The target is phosphoribosylglycineamide synthetase from Pseudomonadota, an enzyme of purine biosynthesis. The sequence used here may cover only one domain of it.

Target sequence: MKVLVIGNGGREHALAWKAAQSPLVETVFVAPGNAGTALEPALQNVAISVTDIPALLDFAQNEKDRSDHRRPGSAAGERRG

The binder is a nanobody of 118 residues, whose binding loops are called CDR1, CDR2 and CDR3.

Starting nanobody: EVQLVESGGGLVQPGGSLRLSCAASGYTDGIAIMGWYRQAPGKGREFVAAINRDGITSYADSVKGRFTISRDNSKNTVYLQMNSLRAEDTAVYYCAALLAGQPVELYWGQGTQVTVSS

Structure prediction before any mutation:
Amino acid sequence: MKVLVIGNGGREHALAWKAAQSPLVETVFVAPGNAGTALEPALQNVAISVTDIPALLDFAQNEKDRSDHRRPGSAAGERRG
Amino acid sequence: EVQLVESGGGLVQPGGSLRLSCAASGYTDGIAIMGWYRQAPGKGREFVAAINRDGITSYADSVKGRFTISRDNSKNTVYLQMNSLRAEDTAVYYCAALLAGQPVELYWGQGTQVTVSS
């Protein structure tokens, strides 16, 4: 699964790093993150400000569409949303 | 899972007003952003307005000055006050929530119809 953490502080860094330790987690995005999270190989900064609400919403929809398209062994049809 | 329930839609004359509500239940701790999209017949779903936990708002250009989003933190509810309604505002309005710190996902309500017609 893919996880998004919103923020640029040390608390967000710690939460993102902890989430990345789970074997169930494929990717942890941090929006926008900071220099520390940029240096973590398990984390991926996304250049979207915490206040750029339309961009955060678009990002989440785009990542969901990618995940639904790539589901293994699924014969499921397209779904709204 | 979070569940979103919209209310307040209806039929209104041009220039009129409506107030939409969206109540969130279930796993609400992860909700970072709540907002509204709309979909007119034959068109894609488009952004209308949203508000984050800190009360920062964003509006589509087409609704600025006419629509106001607000939230009641104690009820996990957001409201969309729609004033000066126009025929082009006719659409199904969907509540949406972005959860953070969980699987990245946008959650949707069932939609409420808003019809602006004379």

The site combines the target's opening strand, Met1 to Ile6, with a helical face running from Ile53 to Lys64. At the start, CDR3 lies along the strand and reaches the helix, while CDR1, CDR2 and the framework rest on the helical face. Numbering is sequential along each chain and follows no antibody scheme. None of these binders has been made or tested, and every structure and binding effect is a prediction.

## Candidate 1: Val104Leu

In the binder's CDR3, Val104 makes a backbone hydrogen bond with the target's Lys2 and packs against Lys2, Leu4 and Ala60. With leucine here, predicted binding is improved, and this becomes the best design so far.

Leu104 keeps the hydrogen bond and rests on the target's Leu4 and Glu63, while the binder's Leu98 gains contact with Ala60. In this version of the loop, the longer side chain probably bridges strand and helix more comfortably.

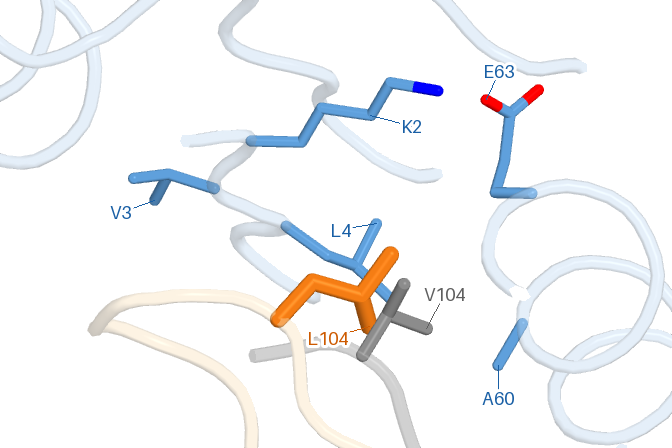
Val104Leu, with the old side chain in gray, the new one in orange, and target residues Lys2, Val3, Leu4, Ala60 and Glu63 in blue. Throughout, dashed lines are the polar contacts of just the one model drawn; the text follows the consensus of the predictions, so the two can differ.

## Candidate 2: Gly101Phe

Gly101 of CDR3 forms a backbone hydrogen bond with the target's Leu4. Predicted affinity falls when it becomes phenylalanine, and the edit is set aside.

The ring finds the target's Val5 and Leu15, but the backbone pairing shifts. The binder's Gln102 now bonds to Leu4, and Ala100 trades its packing on Leu4 and Ile6 for a backbone bond to Ile6. With these neighbors, the rearrangement may cost more than the ring gains.

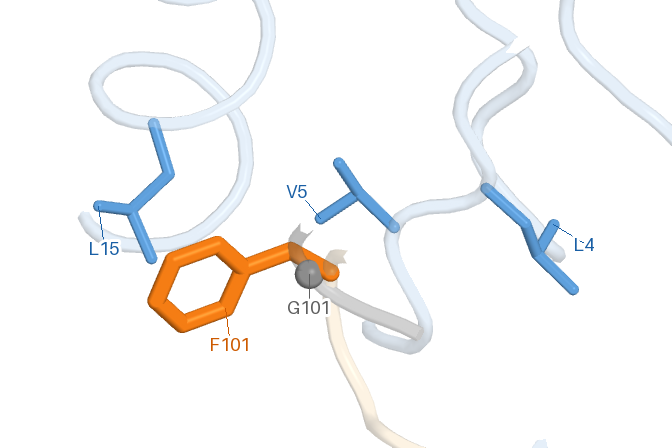
Gly101Phe beside the target's Leu4, Val5 and Leu15.

## Candidate 3: Glu105Gln

Glu105, also in CDR3, forms a salt bridge with the target's Lys64. The glutamine version scores below the best design so far for predicted binding and is dropped.

Gln105 still touches Lys64 but has no charge to pair with it, a plausible source of the loss. Elsewhere, the binder's Leu104 gains packing, while Ala100 and Trp108 lose some.

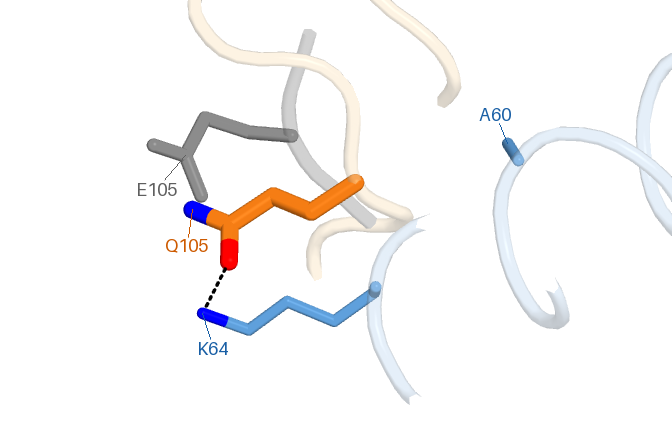
Glu105Gln near the target's Ala60 and Lys64.

## Candidate 4: Gln102Gly/Glu105Gln

The binder's Gln102 only grazes the target's Lys2, Val3 and Leu4, and Glu105 holds the salt bridge to Lys64. Together, these edits are predicted to boost binding, and both are carried forward.

Gly102 forms a backbone hydrogen bond with the target's Leu4, the binder's Ala100 forms one with Ile6, and Leu98 settles onto both residues. Gln105 merely brushes Ala60. Since Glu105Gln alone was unfavorable, the gain points to glycine, which probably lets the loop lie snugly along the strand.

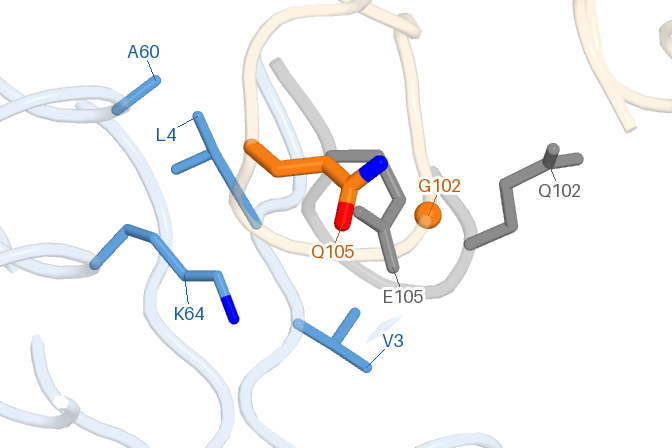
Gln102Gly/Glu105Gln with the target's Val3, Leu4, Ala60 and Lys64.

## Candidate 5: Gly102Phe

The binder's Gly102 now pairs through its backbone with the target's Leu4. Phenylalanine in its place sharply reduces predicted binding, so glycine stays.

The ring makes little contact, and the bond to Leu4 moves back to the binder's Gly101. Ala100 loses its bond to the target's Ile6, and Leu98 lifts off Leu4 and Ile6. A bulky side chain appears to undo the close pairing.

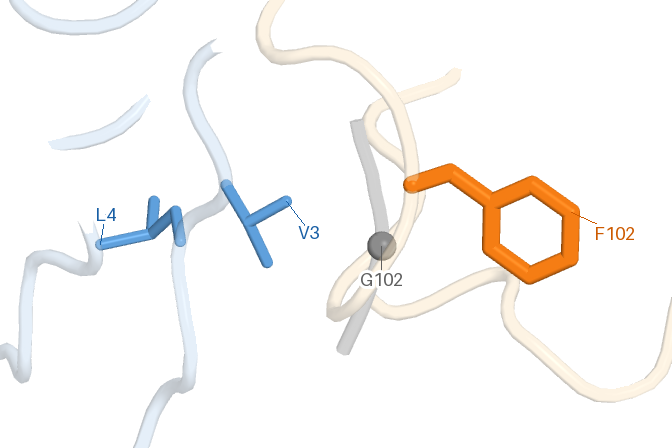
Gly102Phe next to the target's Val3 and Leu4.

## Candidate 6: Gly101Phe/Leu106Ile

At this stage the binder's Gly101 lightly touches the target's Leu4 and Val5, while Leu106, late in CDR3, packs on Leu57, Ala60 and Gln61. Predicted affinity rises, making this the best design so far.

Phe101 covers a hydrophobic patch formed by the target's Val3, Val5, Leu15 and Ala19, and Ile106 keeps Leu57 and Gln61. The ring may suit the loop better now that Gly102 handles the backbone pairing, though its contribution cannot be separated from that of Ile106.

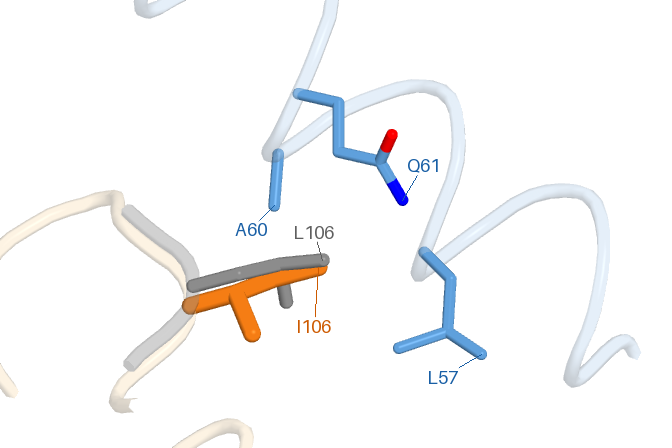
Leu106Ile against the target's Leu57, Ala60 and Gln61.

## Candidate 7: Gly102Val/Leu104Phe

The binder's Gly102 bonds to the target's Leu4. Leu104 bonds to Lys2 and by now nestles among Lys2, Leu4, Phe29, Phe59, Ala60 and Glu63. Predicted binding drops steeply with this pair, and neither edit is kept.

Val102 loses the backbone bond, while Phe104 retains leucine's partners and adds Val3. The binder's Leu98 leaves the strand, and Tyr37 loses its hydrogen bond to the target's Gln61. Extra bulk at either position could be responsible.

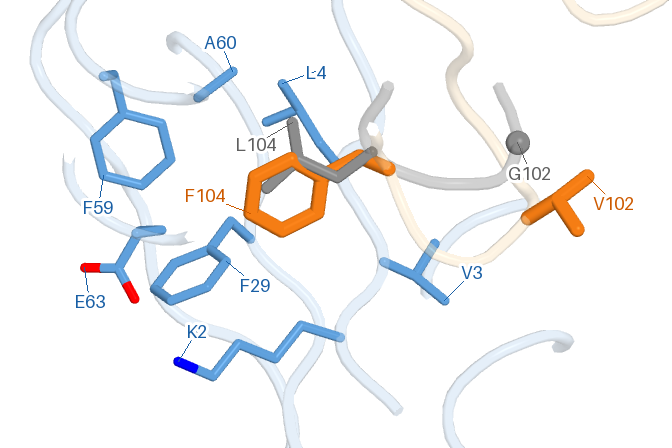
Gly102Val/Leu104Phe with the target's Lys2, Val3, Leu4, Phe29, Phe59, Ala60 and Glu63.

## Candidate 8: Ile51Tyr

Ile51 in CDR2 has only a glancing contact with the target's Ile53. Tyrosine leaves predicted binding essentially unchanged and is not adopted.

Tyr51 is just as peripheral, so the larger side chain seems to have little to offer the interface.

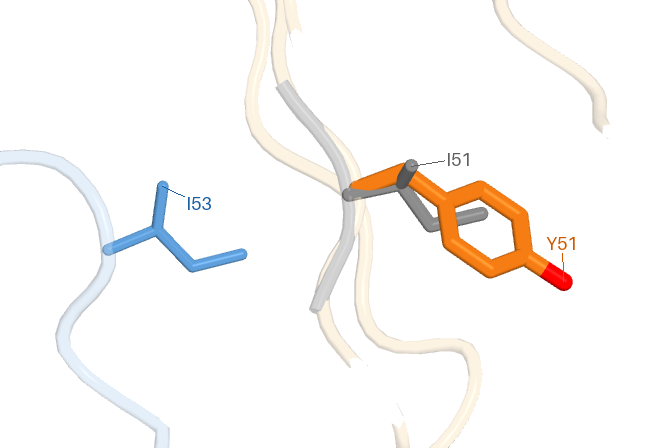
Ile51Tyr near the target's Ile53.

## Candidate 9: Ile33Asn/Ile56Arg

Ile33 in CDR1 packs on the target's Ile53, Leu56 and Leu57, and Ile56 in CDR2 also leans on Ile53. The two edits are predicted to diminish binding greatly and are discarded.

Asn33 holds only Ile53, Arg56 moves to the target's Thr51, and the binder's Ser58 loses Ile53. A polar amide is a poor cover for a hydrophobic helix face, which makes Asn33 a suspect, but arginine may contribute too.

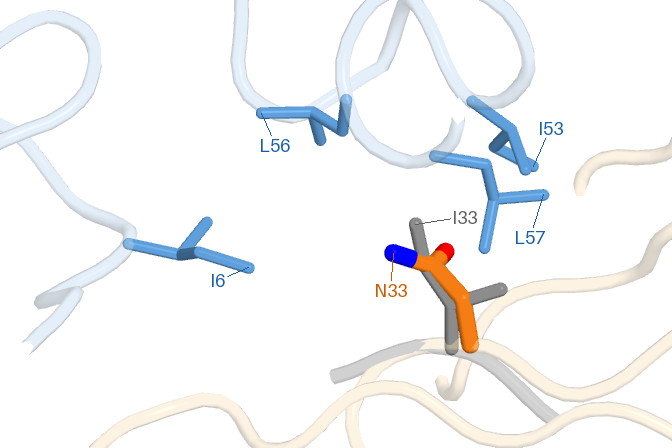
Ile33Asn with the target's Ile6, Ile53, Leu56 and Leu57.

## Candidate 10: Pro103Leu/Leu104Val

In CDR3, Pro103 skims the target's Met1, Lys2 and Val3, while Leu104 fills the pocket between strand and helix. This candidate scores about level with the best design so far for predicted binding, and is not carried forward.

Leu103 packs on the target's Met1. Val104 gives up Phe29 but keeps the other partners and the backbone bond. Either both edits matter little in this loop, or a gain offsets a loss.

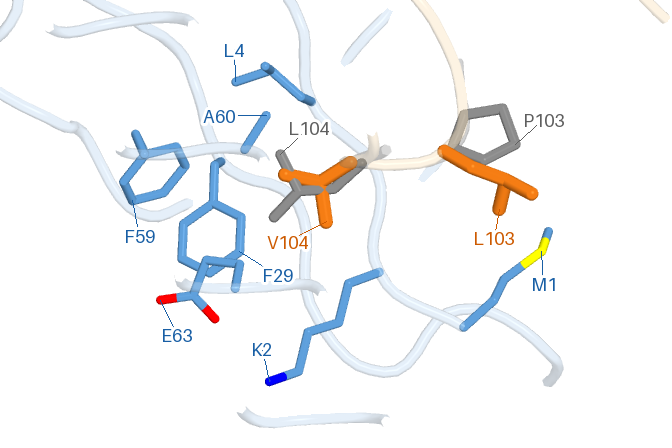
Pro103Leu/Leu104Val among the target's Met1, Lys2, Leu4, Phe29, Phe59, Ala60 and Glu63.

## Candidate 11: Asp29Gln

Asp29 in CDR1 forms a salt bridge with the target's Arg11. Predicted affinity holds roughly steady with glutamine, and aspartate remains.

Gln29 has no consistent contact with the target. The bridge seems to add little, as often happens when charges are exposed to water.

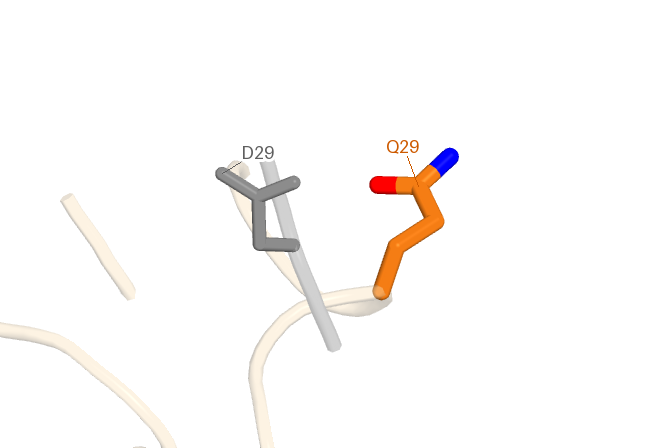
Asp29Gln, with the old binder laid onto the new pose and no target residue close enough to draw.

## Candidate 12: Gly102Leu

This edit returns to the binder's Gly102 and its backbone bond with the target's Leu4. Predicted affinity falls a long way, and leucine is rejected.

Leu102 hardly engages the strand, and the bond to Leu4 passes to the binder's Phe101. Ala100 loses its bond to the target's Ile6, and Leu98 its packing on Leu4 and Ile6. The side chain probably pushes the loop out of alignment.

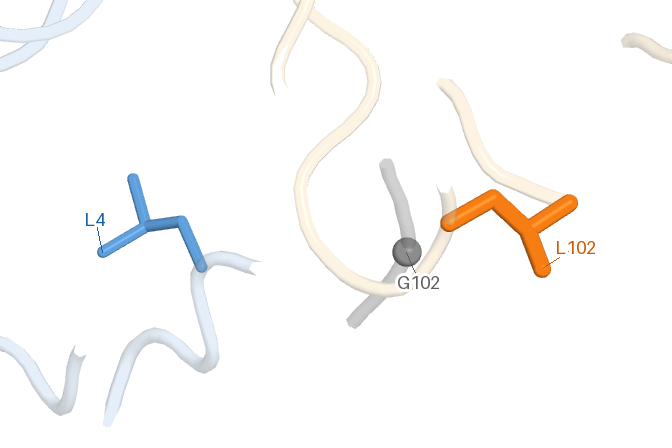
Gly102Leu beside the target's Leu4.

## Candidate 13: Asn52Thr/Leu104Met

Asn52 in CDR2 rests on the target's Ile53, and the binder's Leu104 occupies the pocket lined by Leu4, Phe29 and Phe59. Predicted binding is much reduced, so both edits are left behind.

Thr52 and Met104 keep their predecessors' partners, although the binder's Tyr37 loses its hydrogen bond to the target's Gln61. The contacts do not clearly explain so large a drop, or show which edit causes it.

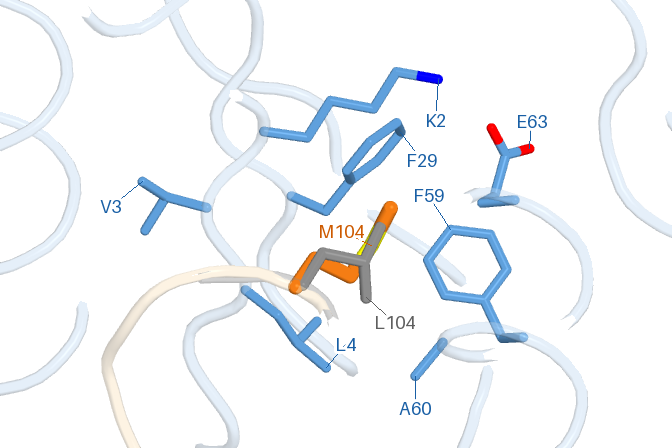
Leu104Met among the target's Lys2, Val3, Leu4, Phe29, Phe59, Ala60 and Glu63.

## Candidate 14: Gly102Phe

The binder's Gly102, bonded to the target's Leu4, is again replaced by phenylalanine, this time with Phe101 and Ile106 present. For predicted binding, the result scores far below the best design so far and is dropped.

The ring again finds little to touch. The backbone bonds to the target's Leu4 and Ile6 disappear, along with the binder's Leu98 packing on them. The preference for glycine appears to hold in both settings.

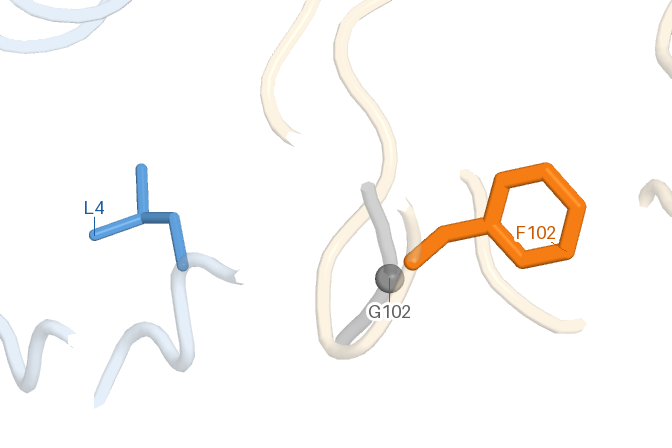
Gly102Phe alongside the target's Leu4.

## Candidate 15: Phe101Leu

The binder's Phe101 spreads over the target's Val3, Val5, Leu15 and Ala19. With leucine, predicted binding is about the same, and phenylalanine is retained.

Leu101 reaches only Val5 and Leu15. Covering those may be enough, with no particular need for an aromatic ring.

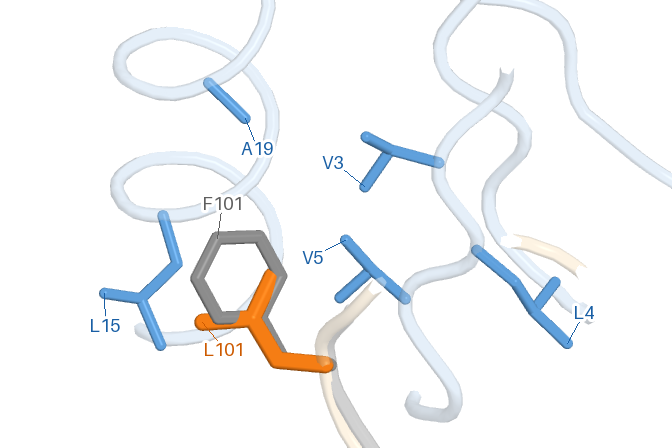
Phe101Leu with the target's Val3, Leu4, Val5, Leu15 and Ala19.

## Candidate 16: Leu104Phe

The binder's Leu104 bonds to the target's Lys2 and packs between the strand and Phe59, Ala60 and Glu63. On its own, phenylalanine is predicted to diminish binding severely, so leucine stays.

Phe104 keeps every partner and adds Val3, so lost contacts cannot explain the result. The rigid ring may be too large for a pocket that accommodates leucine or valine.

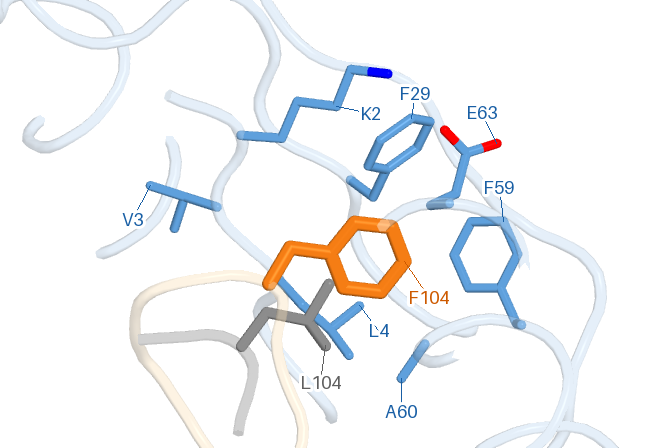
Leu104Phe among the target's Lys2, Val3, Leu4, Phe29, Phe59, Ala60 and Glu63.

## Candidate 17: Arg53Met/Leu98Asp

Arg53 in CDR2 just brushes the target's Ile6, whereas Leu98 in CDR3 packs on Leu4, Ile6, Leu56 and Leu57. Predicted affinity plunges, and the pair is discarded.

Met53 makes no lasting contact, and Asp98 only grazes leucine's former partners. Placing a charge among hydrophobic residues is the likelier cause, although neither edit is tested alone.

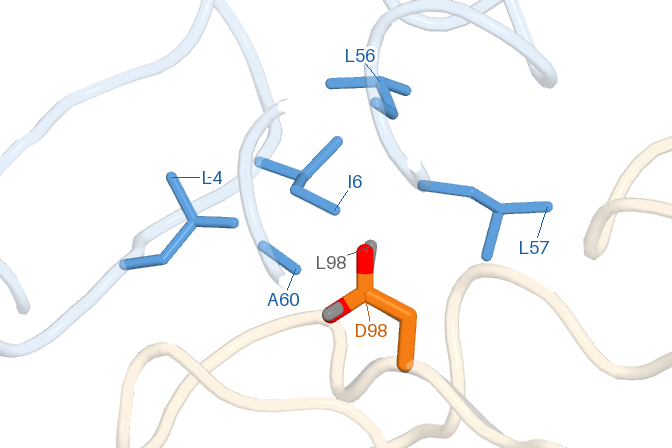
Leu98Asp facing the target's Leu4, Ile6, Leu56, Leu57 and Ala60.

## Candidate 18: Ile56Asp

The binder's Ile56 packs against the target's Ile53. Aspartate makes no clear difference to predicted binding and is not kept.

Asp56 lightly touches the target's Thr51 and Ile53, and the binder's Gln105 gains a hydrogen bond to Lys64. Position 56 probably lies at the rim, where a charge can stay in water. That tolerance adds to the suspicion on Asn33 in candidate 9, without clearing arginine.

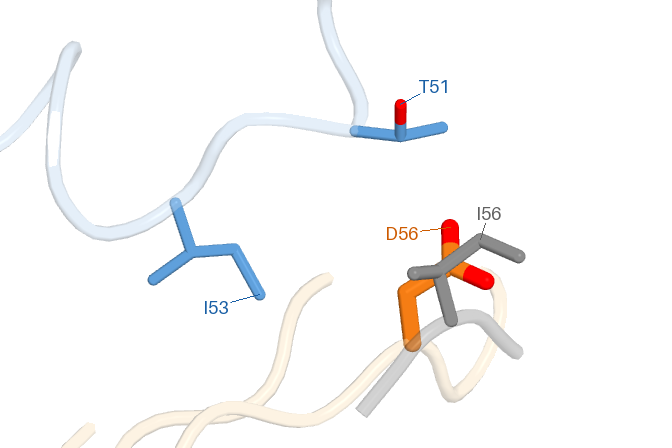
Ile56Asp near the target's Thr51 and Ile53.

## Candidate 19: Ile56Thr

The same binder residue, Ile56, which leans on the target's Ile53, now becomes threonine. Predicted affinity is effectively unchanged, and isoleucine remains.

Thr56 preserves the contact, and the binder's Asn52 gains a hydrogen bond to the backbone of the target's Val50. A large hydrophobic side chain seems unnecessary here.

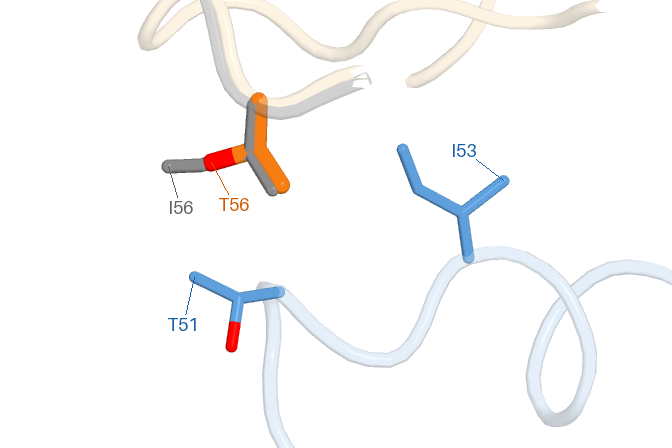
Ile56Thr near the target's Thr51 and Ile53.

## What this target wants from a binder

The best design overall is candidate 6, which carries Gly101Phe/Gln102Gly/Val104Leu/Glu105Gln/Leu106Ile, all in CDR3. Its predicted binding is far better than that of the starting nanobody, and its interface is modelled with confidence.

Final nanobody: EVQLVESGGGLVQPGGSLRLSCAASGYTDGIAIMGWYRQAPGKGREFVAAINRDGITSYADSVKGRFTISRDNSKNTVYLQMNSLRAEDTAVYYCAALLAFGPLQIYWGQGTQVTVSS

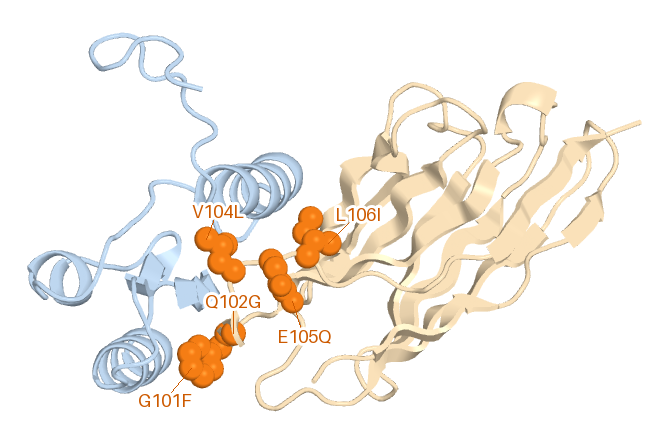
The whole final complex, with the target in pale blue, the binder in pale orange, and side chains that differ from the start as orange spheres.

The predictions favor a CDR3 that pairs with the target's opening strand, with backbone bonds from the binder's Ala100, Gly102 and Leu104 to the target's Ile6, Leu4 and Lys2. Glycine at 102 is the clearest preference, since every design that replaces it has much weaker predicted binding.

Around that backbone, they favor hydrophobic side chains of fitting size. With Gly102 in place, phenylalanine or leucine at binder position 101 covers the target's Val5 and Leu15. Leucine suits position 104, and valine is tolerated alongside Leu103. The binder's Leu98 and Ile33 cover the target's Leu56 and Leu57, while Ile106 and Tyr37 meet Gln61. Binder positions 29, 51 and 56 accept some change with little predicted effect, and the salt bridge to the target's Lys64 can be given up when glycine arrives at 102.

The predictions argue against bulk at binder position 102 and phenylalanine at 104. On the less certain evidence of paired edits, they also discourage Asn52Thr/Leu104Met and polar or charged side chains at positions 33 and 98.